The surface this nanobody covered on its target, a PqqD family protein from Staphylococcus, ran from an exposed strand across neighbouring helices, mixing aromatic and aliphatic side chains with many acidic ones. Nothing was tested at the bench: all structures and effects on binding were computed.

Target: MTLKKNLFVKYRTLNESGFLIKNNQAYQIDEVGILIWENIDGINNEEDIINIVSAKFNKEKKDIESDVKEFIKELYKNKLIE

Starting nanobody, numbered sequentially along the chain, as is the target: EVQLVESGGGLVQPGGSLRLSCAASGVTFRNYVAGWFRQAPGKGREFVATHGAGYLRDRTNYADSVKGRFTISRDNAGNSVYLQMNSLRAEDTAVYYCLFRRAYGVRPLDAPDYWGQGTQVTVSS

In silico complex, binder last:
Amino acid sequence: MTLKKNLFVKYRTLNESGFLIKNNQAYQIDEVGILIWENIDGINNEEDIINIVSAKFNKEKKDIESDVKEFIKELYKNKLIE
Amino acid sequence: EVQLVESGGGLVQPGGSLRLSCAASGVTFRNYVAGWFRQAPGKGREFVATHGAGYLRDRTNYADSVKGRFTISRDNAGNSVYLQMNSLRAEDTAVYYCLFRRAYGVRPLDAPDYWGQGTQVTVSS
Repeated sequence: MTLKKNLFVKYRTLNESGFLIKNNQAYQIDEVGILIWENIDGINNEEDIINIVSAKFNKEKKDIESDVKEFIKELYKNKLIE
Repeated sequence: EVQLVESGGGLVQPGGSLRLSCAASGVTFRNYVAGWFRQAPGKGREFVATHGAGYLRDRTNYADSVKGRFTISRDNAGNSVYLQMNSLRAEDTAVYYCLFRRAYGVRPLDAPDYWGQGTQVTVSS
């Protein structure tokens, strides 16, 4: 199942922080979150995102998998992805 | 809601050791930088130590005055953060506060810092 951004979310970056804005709600994400968000493109699924994070930060999948899944779950919870 | 409970303070002789604990509820340990600050009477709250958030940010930082004597750690299975204080000195006497600051994950921009109520550490002969 591929991951898709909510079309009404605005995304901006400043220094090492990313910002997601939906309606009157604003959220900050760090460099890992930026990588995840930028690779949610309607093509990648969750496993693809895990592989991308693992490769970028040179970490074993088992060491980062649960954190990536939790981040994606938070994106769903806040309706930032569909 | 978030609740932080510090424990482990007390009276100790110079050169002695204490271990402070901070148990957090209502948050996940991964999403927060955990730290310790202290405040001596009549002084401002000063930084002691932090433990970074998440698997990719396992860094620890210490105030120069405590380096080599204090060690911050976190419980892998729980929402607890610890401060091991060795070689205690009179100038370490203070109320010690734990801090949780949301620094990882999808962070609401208006998320507050959370502070414990403090635990007294007294280093006296």

In the starting model, CDR3 lay along the target's strand, while CDR1 and CDR2 met the helical face. Each candidate carried one or two swaps in the binder and was compared with the working design, the best so far.

Introduced together, Asn31 to His in CDR1 and Gly105 to Asp in CDR3 compromised predicted affinity. Asn31 had hydrogen-bonded to the target's Glu74, whereas histidine rested against Glu70. The binder's Val106 also lost its backbone hydrogen bond to Glu74, though its Arg59 gained a salt bridge to Glu31. Asp105 made little contact and may have been unwelcome near so many acids.

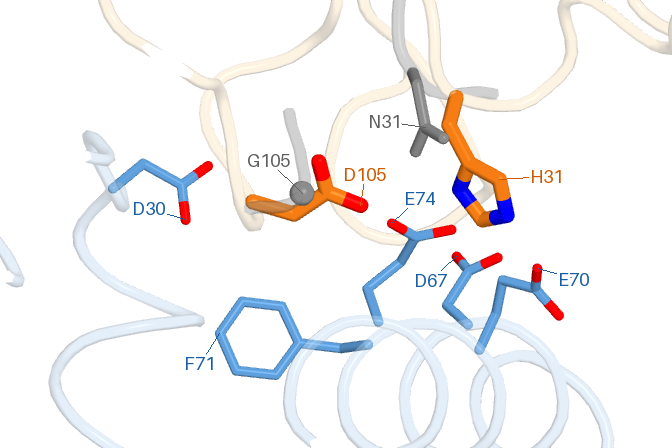
Gly105 to Asp and Asn31 to His near the target's Glu70, Phe71 and Glu74, with old side chains gray, new ones orange and target residues blue. The close-ups each come from a single predicted structure, whose polar contacts are dashed; the text follows the consensus of the predictions, so the two can differ.

Swapping Arg57 to Ile in CDR2 and Pro108 to Leu in CDR3 brought a decline in predicted binding. Arg57 had no steady partner, and Pro108 had leaned on the target's Tyr27. The candidate could not be placed reliably, so no new contacts could explain the result.

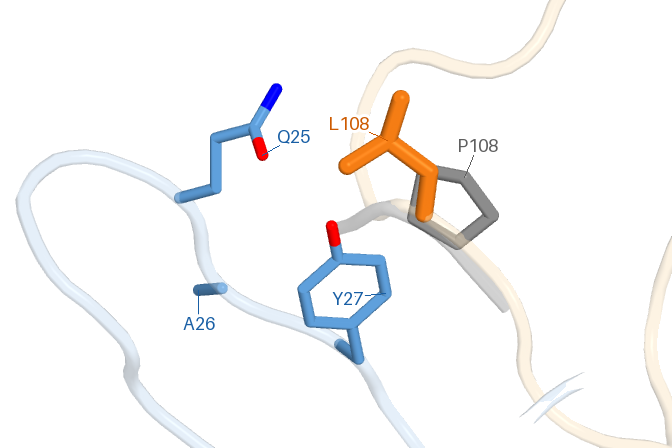
Pro108 to Leu beside the target's Gln25, Ala26 and Tyr27.

Modelled binding after Gly105 to Leu alone was reduced. Glycine had only grazed the target's Gln28, Ile29, Phe71 and Glu74, and with leucine the pose became uncertain. The loop may have needed glycine's small size or backbone freedom.

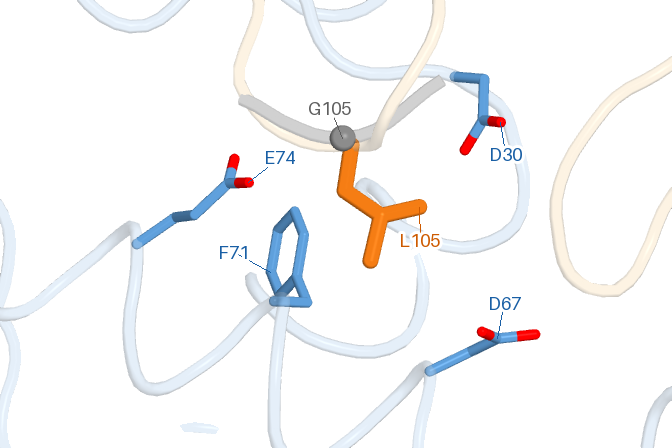
Gly105 to Leu near the target's Asp67, Phe71 and Glu74.

Tyr104 to Trp with Pro108 to Lys, both in CDR3, roughly conserved predicted affinity. Tyrosine had scarcely reached the target's Asp30, but the larger indole lay against Asp30, Val32 and Asp67. Lysine kept the Tyr27 contact and added Gln25. Possibly offsetting this, the binder's Arg30 and Asn31 lost their hydrogen bonds to Ser66 and Glu74. The working design stayed unchanged.

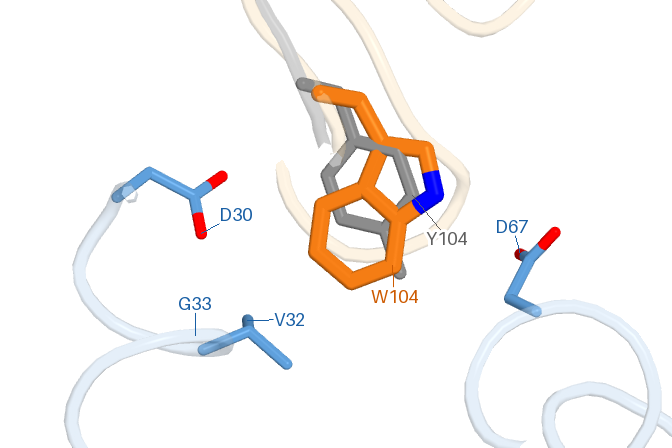
Tyr104 to Trp by the target's Asp30, Val32 and Asp67.

Pairing Arg30 to Tyr in CDR1 with Pro108 to Lys led to a decline in computed binding. Arginine had formed a salt bridge with the target's Asp67 and a hydrogen bond with Ser66. Tyrosine still touched and hydrogen-bonded to Asp67 but offered no charge, and the binder's Tyr55 slipped off that residue. Lys108 still met Tyr27, making the lost charge the likelier cause.

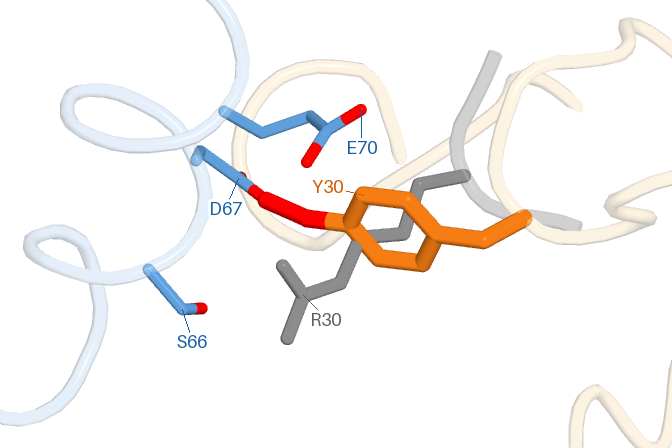
Arg30 to Tyr facing the target's Ser66, Asp67 and Glu70.

Predicted binding after Val106 to Ala in CDR3 was weaker. Valine had nestled among the target's Tyr27, Phe71, Glu74 and Leu75. Alanine retained only the Tyr27 contact and the backbone hydrogen bond to Glu74, which the binder's Asn31 no longer bonded. New salt bridges from the binder's Asp58 and Arg59 to the target's Lys59 and Glu31 apparently could not repay an underfilled hydrophobic pocket.

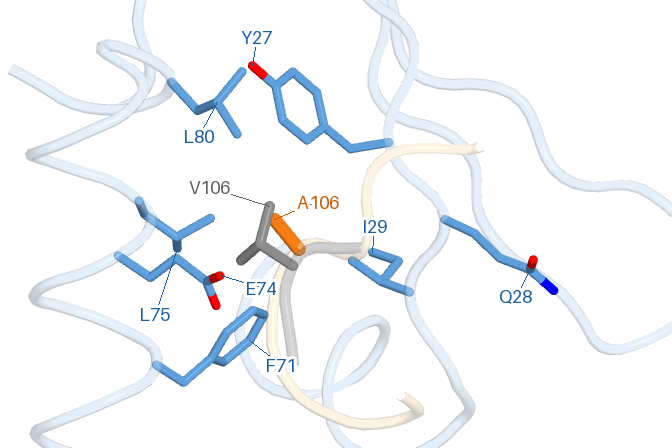
Val106 to Ala among the target's Tyr27, Phe71, Glu74 and Leu75.

Introduced into CDR3, Gly105 to Tyr and Leu109 to Tyr compromised modelled affinity. Leu109 had covered the target's Phe19, Ala26 and Gln28 and paired with the backbone of Ala26. No dependable pose emerged, so neither swap could be singled out, although crowding at 105 would fit the earlier leucine result.

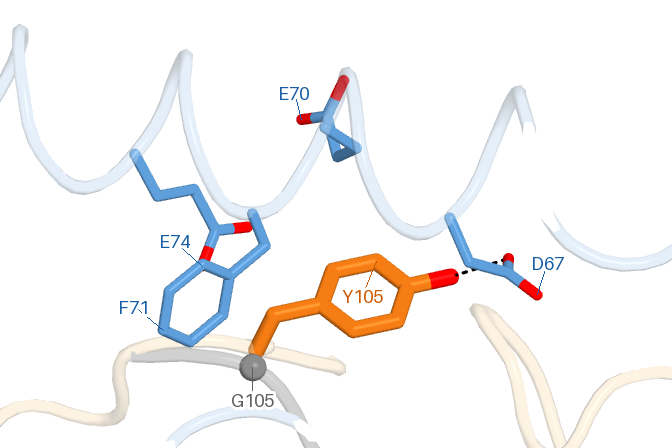
Gly105 to Tyr near the target's Glu70, Phe71 and Glu74.

Asn31 to Ser with Ala103 to Asp in CDR3 produced no real shift in predicted binding. The shorter serine only brushed the target's Glu74, and the binder's Arg30 lost its bond to Ser66. Neither residue at 103 engaged the target steadily. Those two hydrogen bonds therefore seemed dispensable, but the swaps were not kept.

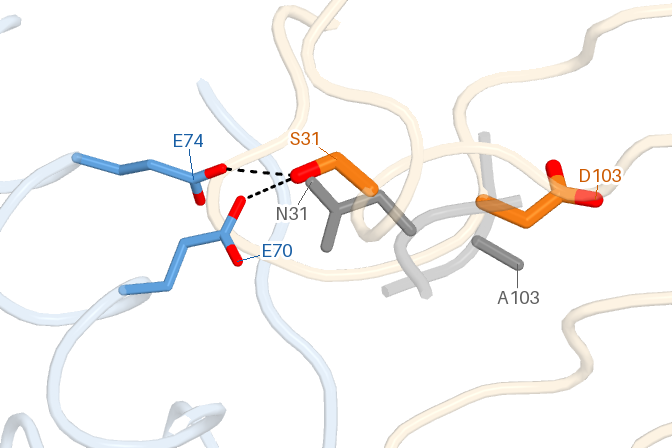
Asn31 to Ser and Ala103 to Asp, with the target's Glu70 and Glu74.

Computed binding after Tyr104 to Arg was about the same, and the working design stood. Arginine turned a glancing contact with the target's Asp30 into a salt bridge. Exposed charge pairs often gain little, because both partners must give up favorable interactions with water.

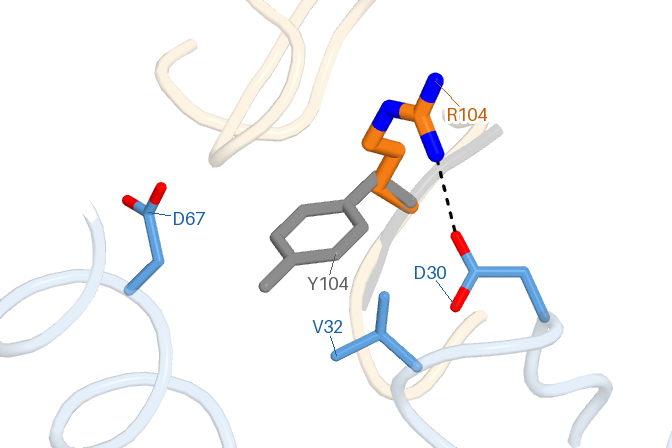
Tyr104 to Arg by the target's Asp30, Val32 and Asp67.

Arg57 to Met and Leu109 to Met together left predicted affinity essentially conserved and were not adopted. Position 57 still had no steady partner. Met109 preserved leucine's contacts, including the backbone bond to the target's Ala26, and added Tyr27. One flexible hydrophobic side chain seemed to serve as well as another there.

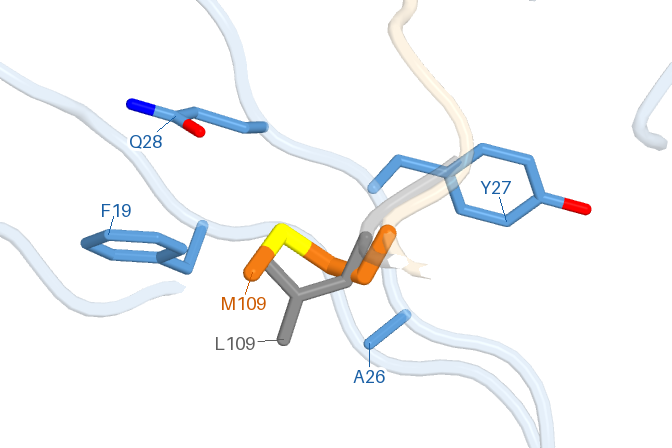
Leu109 to Met over the target's Phe19, Ala26, Tyr27 and Gln28.

Combining Arg57 to Ile with Arg102 to Tyr in CDR3 gave no clear shift in modelled binding. Tyr102 replaced a salt bridge to the target's Glu74 with a hydrogen bond, and the binder's Leu56 gained contact with Ile64. Ile57 found no partner, and its tolerance here cast suspicion on Leu108 in the earlier pairing. Neither swap was kept.

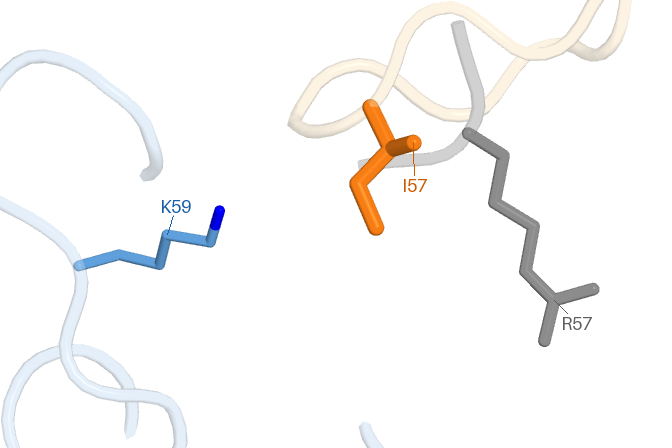
Arg57 to Ile near the target's Lys59, with the old binder superimposed on the new pose.

Predicted binding after Tyr55 to Phe and Leu56 to Gln, both in CDR2, was improved. Tyr55 had touched only the target's Asp67, whereas phenylalanine also reached Val32, Val53 and Ile64. Shedding the hydroxyl plausibly let the ring enter this nonpolar patch. Position 56 made no steady contact before or after, though an indirect contribution was not excluded. This candidate became the working design.

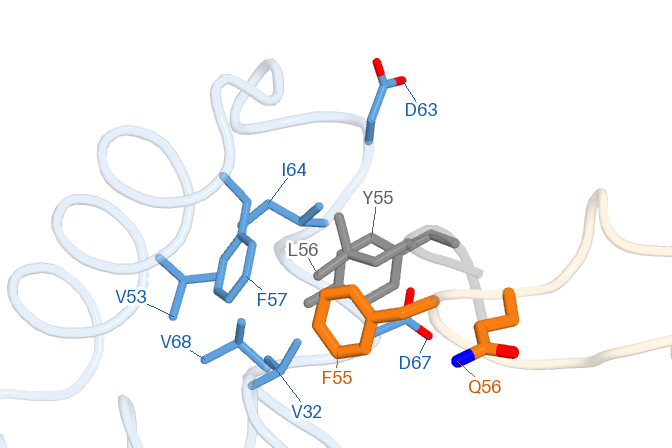
Tyr55 to Phe and Leu56 to Gln by the target's Val32, Val53, Ile64 and Asp67.

Introduced into that design, Gln56 to His and Arg102 to Lys improved predicted affinity. Histidine gave position 56 a hydrogen bond to the target's Asp30, and lysine maintained the salt bridge to Glu74. The binder's Phe55 extended its contacts to Phe57 and Lys59, and its Arg30 gained a salt bridge to Glu70, while Asn31 let go of Glu74. The binder seemed to have resettled, and both swaps were carried forward without either earning sole credit.

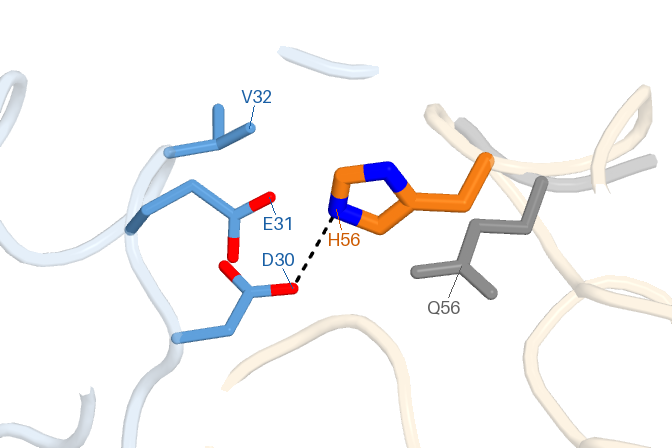
Gln56 to His beside the target's Asp30, Glu31 and Val32.

Tyr104 to Trp, now made alone, brought an improvement in computed binding. By this stage tyrosine already lay against the target's Val32, Asp67 and Phe71 and hydrogen-bonded to the backbone of Asp67. Tryptophan, a broader ring that can also donate a hydrogen bond, kept all this and added Asp30. Its earlier neutral showing may have reflected the different pose or the accompanying Lys108. The swap joined the working design.

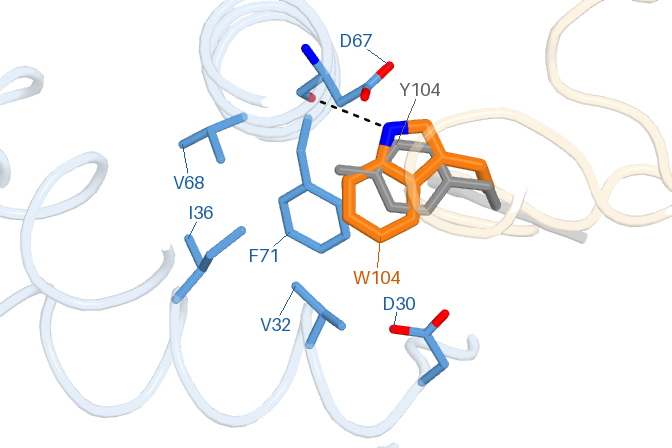
Tyr104 to Trp among the target's Asp30, Val32, Asp67 and Phe71.

Modelled binding after Gly54 to Asn in CDR2 and Pro108 to Val was greatly reduced. Where glycine had skimmed the target's Asp67, asparagine pressed against it and hydrogen-bonded to Glu70. Val108 still met Tyr27. The binder's Phe55 gained a backbone bond to Asp67, but its Val106 lost Leu75. These contacts hardly explained so large a drop, and replacing glycine or proline may have strained the loops.

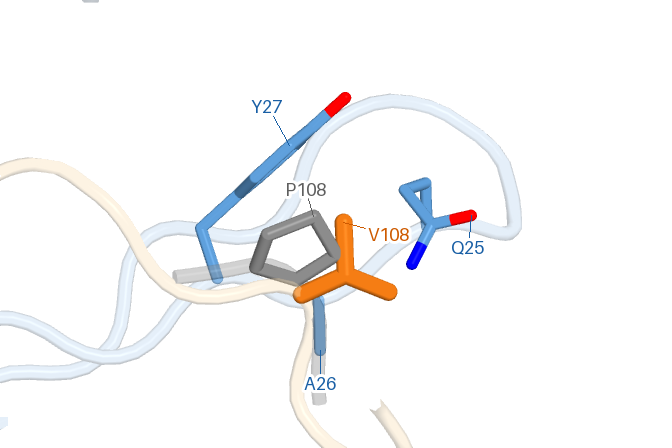
Pro108 to Val beside the target's Gln25, Ala26 and Tyr27.

Asn31 to His with Arg57 to Asn compromised predicted affinity. Histidine kept the hydrogen bond that Asn31 now made to the target's Glu70. Arg57, once idle, had come to form a salt bridge with Asp67 and a hydrogen bond to the backbone of Asp63. The shorter, neutral asparagine lost both, a plausible cause of the decline despite a new backbone bond from the binder's Phe55 to Asp67.

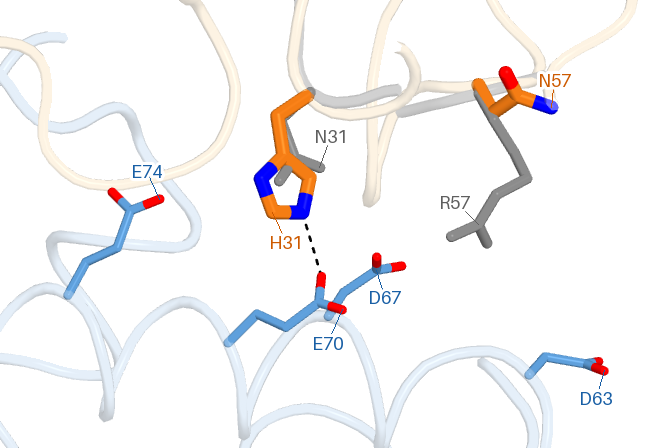
Asn31 to His and Arg57 to Asn facing the target's Asp63, Asp67, Glu70 and Glu74.

The best design overall carried Tyr55 to Phe, Leu56 to His, Arg102 to Lys and Tyr104 to Trp. It was predicted to bind far better than the start, with a confidently modelled interface.

Its sequence: EVQLVESGGGLVQPGGSLRLSCAASGVTFRNYVAGWFRQAPGKGREFVATHGAGFHRDRTNYADSVKGRFTISRDNAGNSVYLQMNSLRAEDTAVYYCLFRKAWGVRPLDAPDYWGQGTQVTVSS

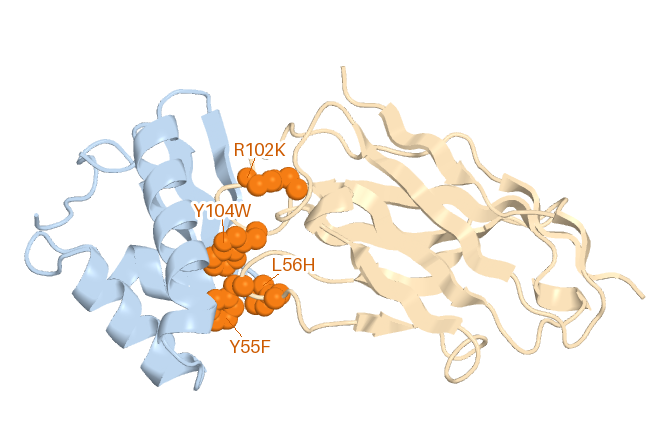
The final complex, with the target pale blue, the binder pale orange and side chains changed from the start as orange spheres.

Against this target, the predictions favored well-filled hydrophobic patches on either side of Phe71. The binder did best with a nonpolar ring at 55 against the target's Val32, Val53, Phe57 and Ile64, tryptophan at 104 over Val32 and Phe71, and valine at 106 among Tyr27, Phe71 and Leu75. Leucine or methionine suited 109, where the backbone, like that of 107, paired with the target's strand. Around this core, the models favored positive residues at binder positions 30, 57, 59 and 102 facing the target's Glu31, Asp67, Glu70 and Glu74, and histidine at 56 bonding to Asp30, although an extra salt bridge alone promised little. They argued against enlarging Gly105 or shrinking Val106 and, on the weaker evidence of paired swaps, against replacing Gly54, putting branched side chains at 108, or removing the charge of Arg30 or of Arg57 once it was engaged.